Target, a phage protein from a bacterium (possibly one domain of it): MYFESTLTEHNGEREYDSHYLIAADDFEDALKKIREYASNWYGEADAWDIVYNEEEDHWSFFGGAIIITVSDPVQTTLEKYFERLKDIYLIK

Starting nanobody: EVQLVESGGGLVQAGGSLRLSCAASGFLPNVLATTWYRQAPGKEREWVAAITKSGGLHYADSVKGRFTISRDNSKNTVYLQMNSLKPEDTAVYYCNVRIETLSGELKDYWGQGTQVTVSS

In silico complex, binder last:
């Protein structure tokens, strides 16, 4: 199955969205995959300051200056995803 | 292959200044952040300063107000301006580039490091 999810970076001034297609067995598997991706967004660059908030489902980086959130995965198809093409930079 | 080359390290007296450069060559896909780390002998590597894709500037508490990170996209280079240097800033300084590959993998590239020595 395929799922769509959005990762959003919040830096206090701007939001930056990244959109993903996720190959997963079900909703819980898709959620696990995007959450793991989000927790590693800055990887070793901020390993000492990573704070996960369970109630808000977000990760804090750089002492709280940046927050990463993910949307709940939504089931989709390859065809529907490519119609949106938000994370594929096609120059016409 | 992506290669990172740090430069600008050296010996300086306390209160002095140095400017480090991290020049990248090769193909860099989606760069999420460029981060300076440092490691003193017998200590763990520590985060110093980062510049994110959005242009956000972030500093460890120990260097705030003294260090400034900046980026020159025309030269594909990130700088660390270090002012009011203290002996405790003595370390090997490493540049790290965090990328998202075209296949969605998150990867790090590291430079070889440049030595900064601050004498009292």
């Amino acid at each position: 199955m395929y799922f769509e999810s959005t990762l959003t970076e919040h830096n206090g001034e701007r939001e930056y969205d990244s959109h993903y297609l996720i190959a997963a067995d079900d909703f819980e598997d898709a959620l696990k995959k995007i959450r793991e991706y989000a927790s590693n967004w800055y990887g070793e660059a901020d390993a000492w300051d990573i704070v996960y908030n369970e109630e808000e489902d977000h990760w804090s980086f750089f002492g709280g200056a940046i927050i990463i959130t993910v949307s709940d995965p939504v089931q989709t198809t390859l065809e529907k995803y490519f119609e949106r093409l938000k994370d594929i930079y096609l120059i016409k | 292959e992506v290669q990172l080359v740090e430069s600008g390290g050296g010996l300086v007296q306390a209160g002095g200044s140095l400017r480090l450069s991290c020049a990248a060559s090769g193909f860099l896909p989606n760069v999420l952040a460029t981060t300076w780390y440092r490691q003193a002998p017998g200590k763990e590597r520590e985060w110093v300063a980062a510049i994110t894709k959005s242009g956000g500037l972030h500093y460890a508490d120990s260097v705030k107000g003294r260090f400034t990170i900046s980026r020159d996209n025309s030269k594909n280079t990130v700088y660390l301006q270090m002012n009011s240097l203290k002996p405790e800033d003595t370390a090997v300084y490493y540049c790290n580039v965090r990328i998202e590959t075209l296949s969605g993998e998150l990867k790090d590239y590291w430079g070889q490091g440049t030595q900064v020595t601050v004498s009292s």

All structures and outcomes here were computed, and none was tested experimentally. Residues are numbered sequentially along each chain, not by an antibody scheme.

The site was rich in aromatic side chains. It comprised the target's helix residues Y37 and N40, the following loop from W41 to W48, and nearby N11, Y20, F62 and I66. The nanobody's CDR1 lay against that loop, CDR2 gathered around target F62, and CDR3 hydrogen-bonded to target Y20 and Y37 and the backbone of N40 and W41. Each step was made from the best design so far, called the reference, and compared with it.

## Step 1: L32F/L106H

Binder L32 in CDR1 rested on target W41, and L106 in CDR3 on target Y37 and N40. With both replaced, predicted affinity decreased sharply. The variant could not be placed reliably, so neither the bulkier phenylalanine nor the more polar histidine could be singled out.

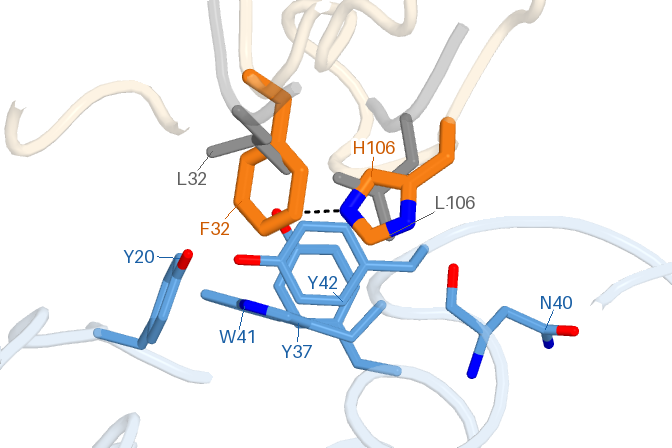
L32F and L106H near target Y37, N40 and W41, with old side chains gray, new ones orange and target residues blue. Dashes in these pictures mark polar contacts in a single prediction; only those that persist from model to model count as bonds in the text.

## Step 2: H58Y/R98K

In CDR2, H58 touched target F62 and I66. In CDR3, R98 hydrogen-bonded to the backbone of target N40 and W41 and lay against Y42 and G43. The variant was predicted to bind far worse, and its position was uncertain. Lysine may have been unable to reproduce the bonds made by arginine's broad guanidinium group.

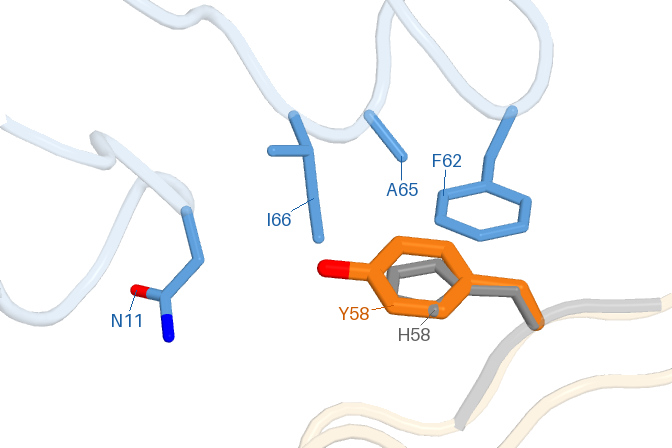
H58Y overlaid on the reference pose, beside target F62, A65 and I66.

## Step 3: K53P/S54Q

Binder K53 had no lasting target contact, while its CDR2 neighbor S54 hydrogen-bonded to target N11. The modelled interface deteriorated greatly. No dependable pose emerged; proline might have distorted the loop, or glutamine might have been too long for serine's place.

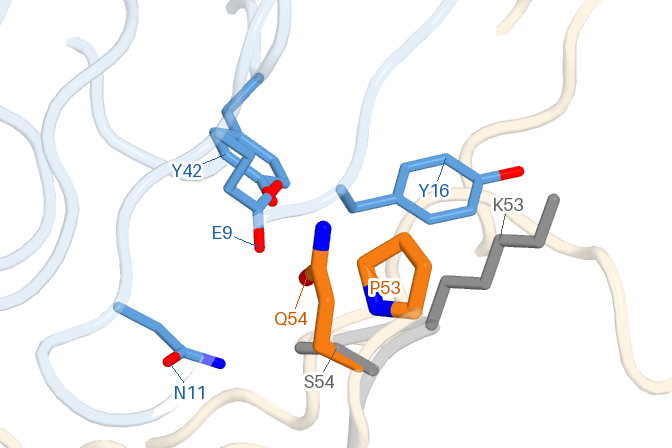
K53P and S54Q overlaid on the reference pose, near target E9, N11 and Y16.

## Step 4: S54T/R98K

These conservative substitutions affected the serine bonded to target N11 and the arginine bonded to the target backbone at N40 and W41. The pair was computed to be highly unfavorable, leaving no trustworthy contacts to inspect. Suspicion fell on R98K, shared with step 2, though it was not isolated.

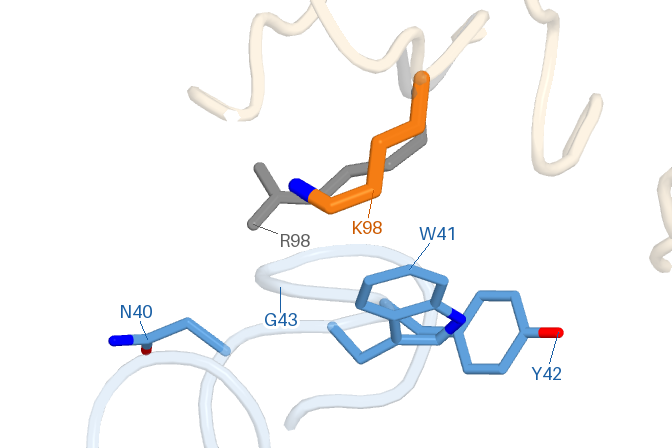
R98K superimposed on the reference pose, with target N40, W41, Y42 and G43.

## Step 5: K53E/H58F

The charge was reversed at binder K53, which had no regular partner, and phenylalanine replaced the histidine lying on target F62 and I66. Predicted affinity decreased steeply. No convincing complex was obtained, so contacts offered no explanation.

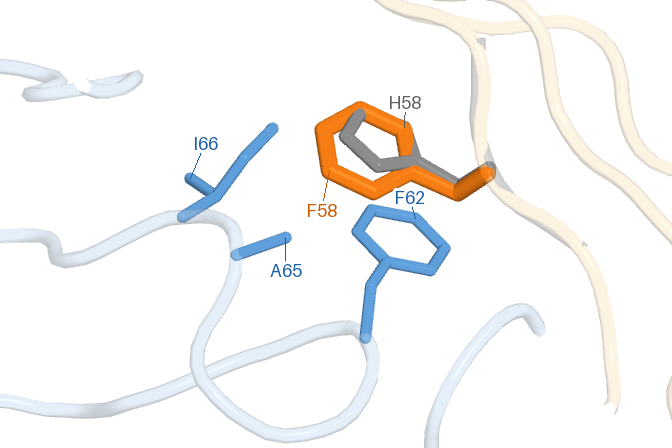
H58F placed on the reference pose, next to target F62, A65 and I66.

## Step 6: T35K/G104A

T35 in CDR1 touched target A45, and G104 in CDR3 used its backbone to hydrogen-bond to target Y37. The modelled interface improved, and this variant replaced the starting design as the reference.

K35 reached the backbone of target Y42 with a hydrogen bond. A104 kept glycine's bond and added packing against target Y20 and Y37. The pose shifted, and the binder's own Y37, in the framework, lost its bonds to the backbone of target E44 and A45. A longer hydrogen-bond donor, a methyl group against aromatic rings, or both could explain the gain.

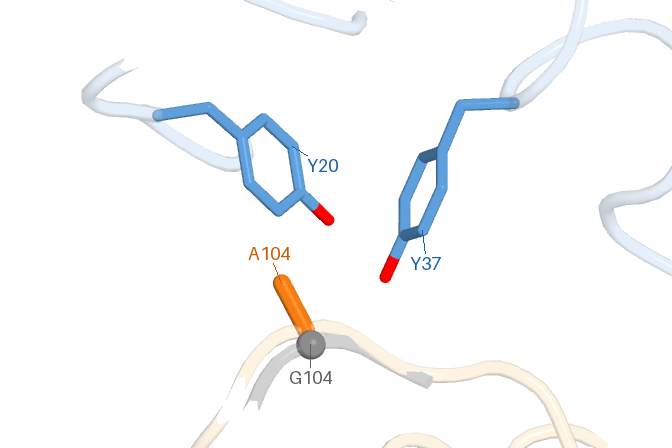
G104A beside target Y20 and Y37.

## Step 7: S54L/A104D

In the new reference, binder S54 lay against target Y16, and A104 against target Y20 and Y37. Replacing them was expected to reduce affinity. L54 only grazed target E9, N11 and Y16. D104 retained the backbone bond and the contact with target Y20 but stopped packing against Y37, suggesting that a carboxylate suited this aromatic patch less well than a methyl group.

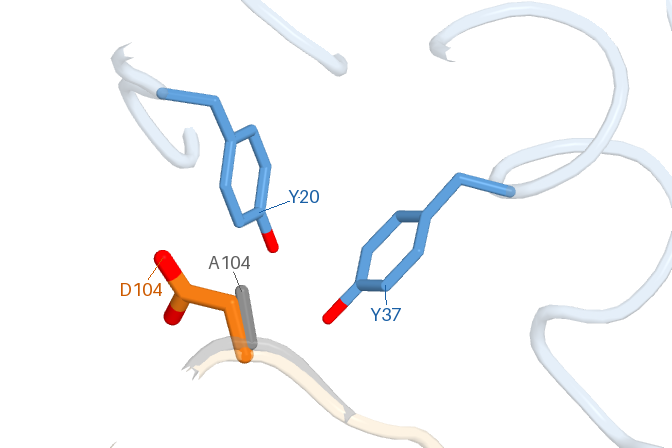
A104D with target Y20 and Y37.

## Step 8: R98K/L102P

Binder R98 still held the backbone of target N40 and W41, whereas L102 in CDR3 made no consistent contact. The variant was predicted to bind worse. K98 kept only the bond to target N40 and lost the packing on Y42 and G43, while new framework contacts formed with target E44 and D46. Arginine's larger, flatter head probably mattered, although proline could also have altered the loop.

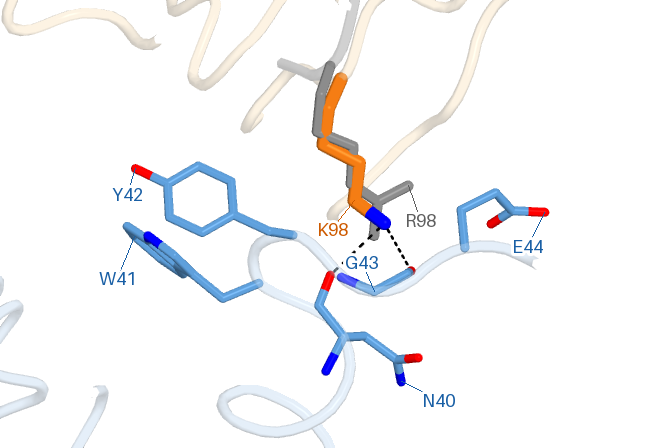
R98K along the target segment from N40 to E44.

## Step 9: K35D/L106G

Binder K35 donated a hydrogen bond to the backbone of target Y42, and L106 covered target Y37, N40 and W41. This combination was computed to be strongly unfavorable and gave no reliable pose. Either substitution could have been responsible: aspartate cannot stand in as a donor, and glycine removes the nonpolar side chain altogether.

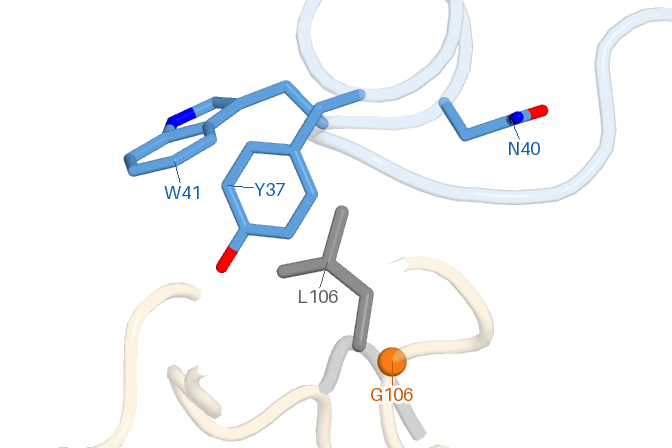
L106G overlaid on the reference pose, facing target Y37, N40 and W41.

## Step 10: S54T/L106I

Beta-branched residues replaced binder S54, on target Y16, and L106, on target Y37, N40 and W41. Predicted affinity decreased. T54 stayed on target Y16 and bonded to E9, and binder R98 gained a bond to target N40, but I106 no longer touched N40. Leucine's shape may have been worth more than the added hydrogen bonds.

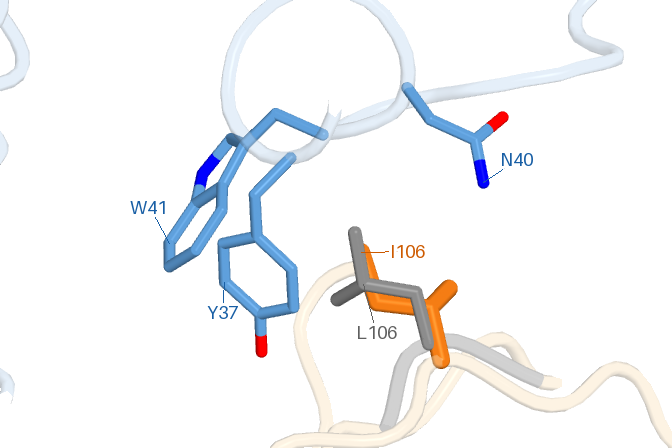
L106I against target Y37, N40 and W41.

## Step 11: T52I/E100I

T52 in CDR2 sat against target Y42 and F62, while E100 in CDR3 hydrogen-bonded to target Y20 and Y37. With isoleucine at both positions, the modelled interface deteriorated severely, and the binder's placement became uncertain. Losing glutamate's ability to accept bonds from tyrosine hydroxyls was a plausible cause, as was crowding at position 52.

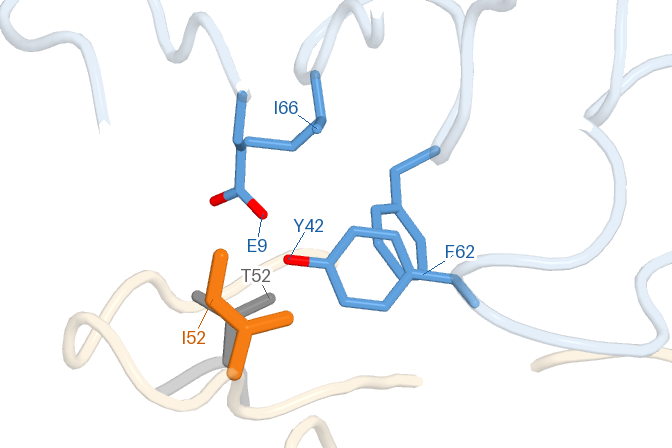
T52I among target E9, Y42, F62 and I66.

## Step 12: E100T/L102T

Threonine replaced both binder E100, which bridged target Y20 and Y37, and L102, which had no stable partner. The result was predicted to bind much worse. T100 bonded to target Y37 but lost both bonding and packing with Y20, and T102 remained unengaged. Threonine was probably too short to span the tyrosines.

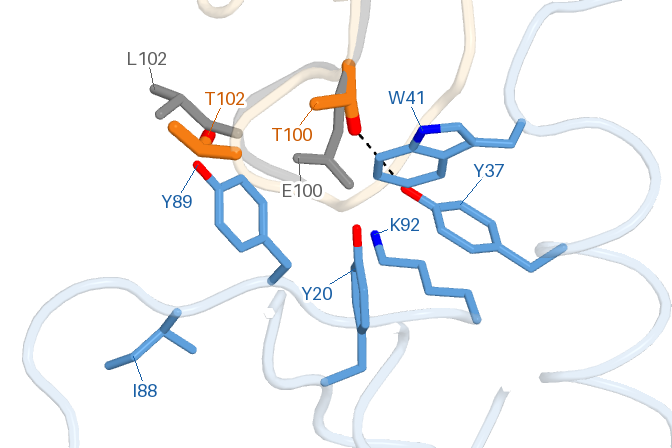
E100T and L102T with target residues including Y20, Y37 and W41.

## Step 13: K107E/D108N

Neither K107 nor D108, late in CDR3, touched the target persistently. Predicted affinity was essentially unchanged, and the reference was kept. The new side chains also stayed clear of the target, which probably explained why the charge changes were tolerated.

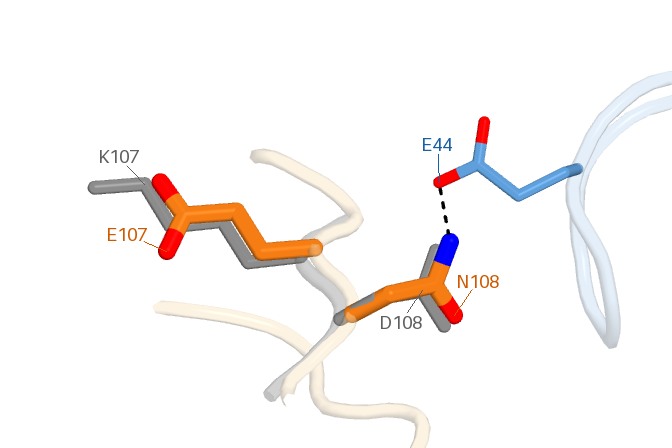
K107E and D108N, shown with target E44.

## Step 14: H58Y/D108S

Binder H58 lay on target F62 and I66, and D108 had no settled contact. The pair was computed to be favorable and was carried forward in the new reference.

Y58 extended the packing to target A65, S108 brushed target E44, and binder L32 gained contact with target Y42. The larger ring's coverage of a hydrophobic patch seemed the likelier cause, though the substitutions were not separated. H58Y had also appeared in step 2, where R98K or the earlier background may have masked any benefit.

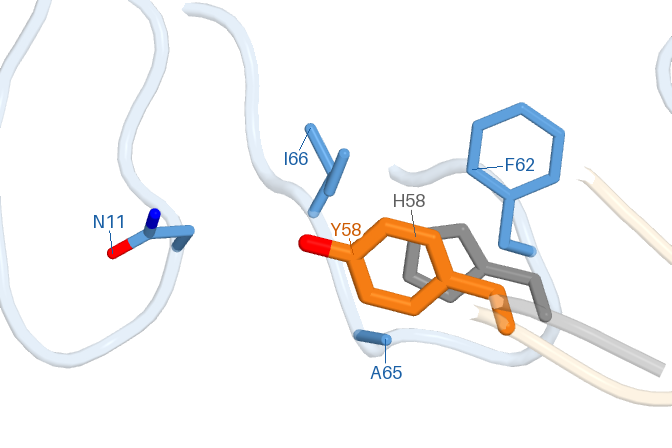
H58Y beside target F62, A65 and I66.

## Step 15: E100F/S108N

Binder E100 linked target Y20 and Y37 through hydrogen bonds, while S108 only skimmed target E44. The substitutions were expected to reduce affinity greatly. F100 packed against target Y20, Y37 and W41 but formed no hydrogen bonds, and N108 had no lasting contact. In line with steps 11 and 12, the polar bridge appeared important, and aromatic packing did not seem to replace it.

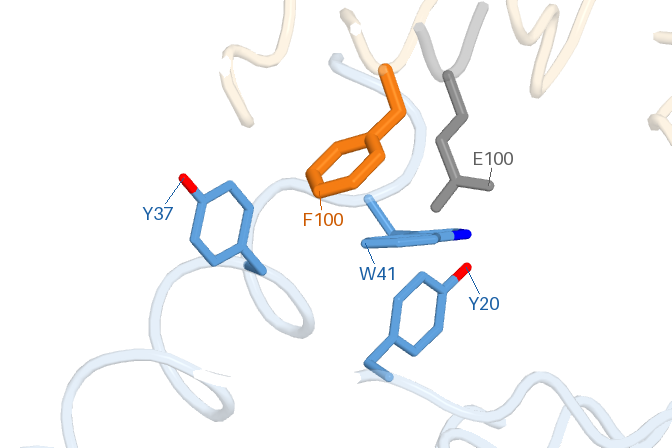
E100F among target Y20, Y37 and W41.

## Step 16: T52W/N96K

Binder T52 now touched target Y42, and N96 in CDR3 had no regular partner. The modelled interface deteriorated markedly. This was despite W52 reaching target Y42, F62 and I66, K96 forming a salt bridge with target D46, and binder K53 engaging target Y16. Meanwhile, binder K35 switched its bond from the backbone of target Y42 to that of D46, L32 left target Y42, and A50 left target F62. The larger side chains may have disturbed the existing fit.

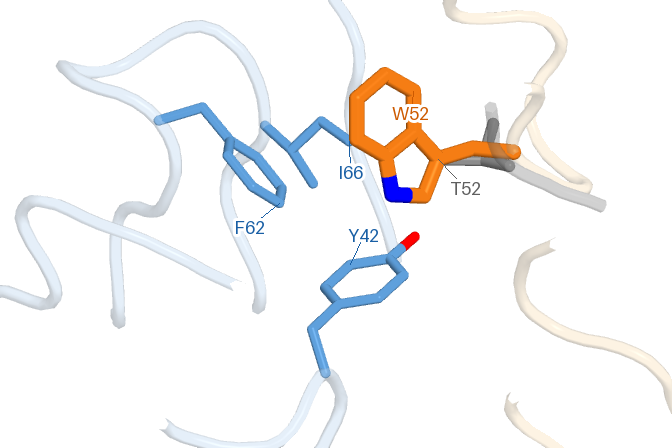
T52W with target Y42, F62 and I66.

## Step 17: A104V/S108R

Binder A104 nestled against target Y20 and Y37, its backbone bonded to the latter, and S108 lightly touched target E44. Predicted affinity decreased. V104 kept the packing but lost the bond, R108 made only glancing contact with target E44 and A45, and binder Y37 met target D46. Valine's extra bulk may have pushed the backbone out of bonding range.

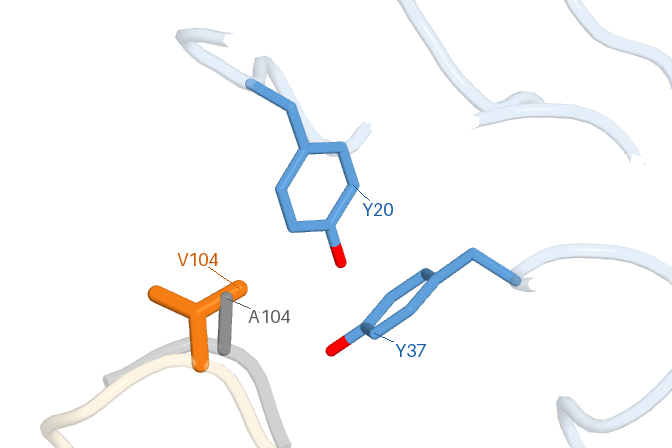
A104V next to target Y20 and Y37.

## The final design

The best design came from step 14 and carried T35K/H58Y/G104A/D108S. It was predicted to bind far better than the start, with moderate confidence in the modelled interface.

Final sequence: EVQLVESGGGLVQAGGSLRLSCAASGFLPNVLATKWYRQAPGKEREWVAAITKSGGLYYADSVKGRFTISRDNSKNTVYLQMNSLKPEDTAVYYCNVRIETLSAELKSYWGQGTQVTVSS

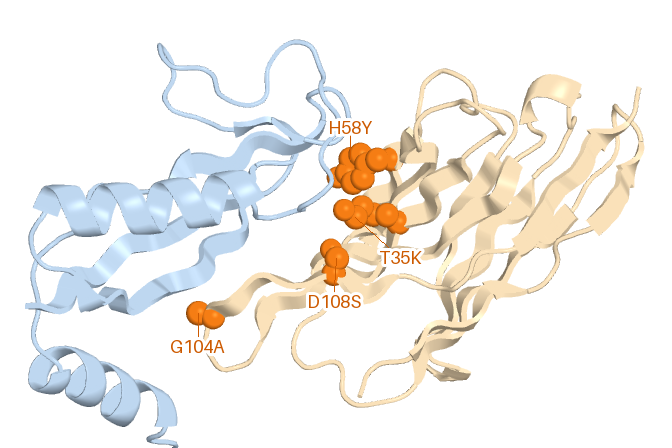
The final complex, with the target pale blue, the binder pale orange and the side chains changed by T35K/H58Y/G104A/D108S as orange spheres.

## What this target wants from a binder

The predictions favored well-placed hydrogen bonds surrounded by close packing on aromatic residues. Because substitutions came in pairs, preferences at single positions remain inferences.

In CDR3, they favored glutamate at 100 to bridge target Y20 and Y37, and arginine at 98 to hold the backbone of target N40 and W41. Alanine at 104 offered packing while preserving its backbone bond, and leucine at 106 fitted over target Y37, N40 and W41.

Elsewhere, they favored lysine at 35 as a long donor to the backbone of target Y42, and tyrosine at 58 across target F62, A65 and I66. Binder L32, A33 and a compact T52 covered the target's W41 and Y42, binder W47 and A50 met target F62, and a small serine at 54 sat on target Y16. Binder positions 107 and 108 appeared more tolerant.

The predictions argued against replacing binder E100 with shorter or nonpolar residues, exchanging R98 even for lysine, adding bulk at 52, 54 or 104, and trimming or reshaping L106. Extra contacts, even a salt bridge, often failed to raise predicted affinity when established ones were lost.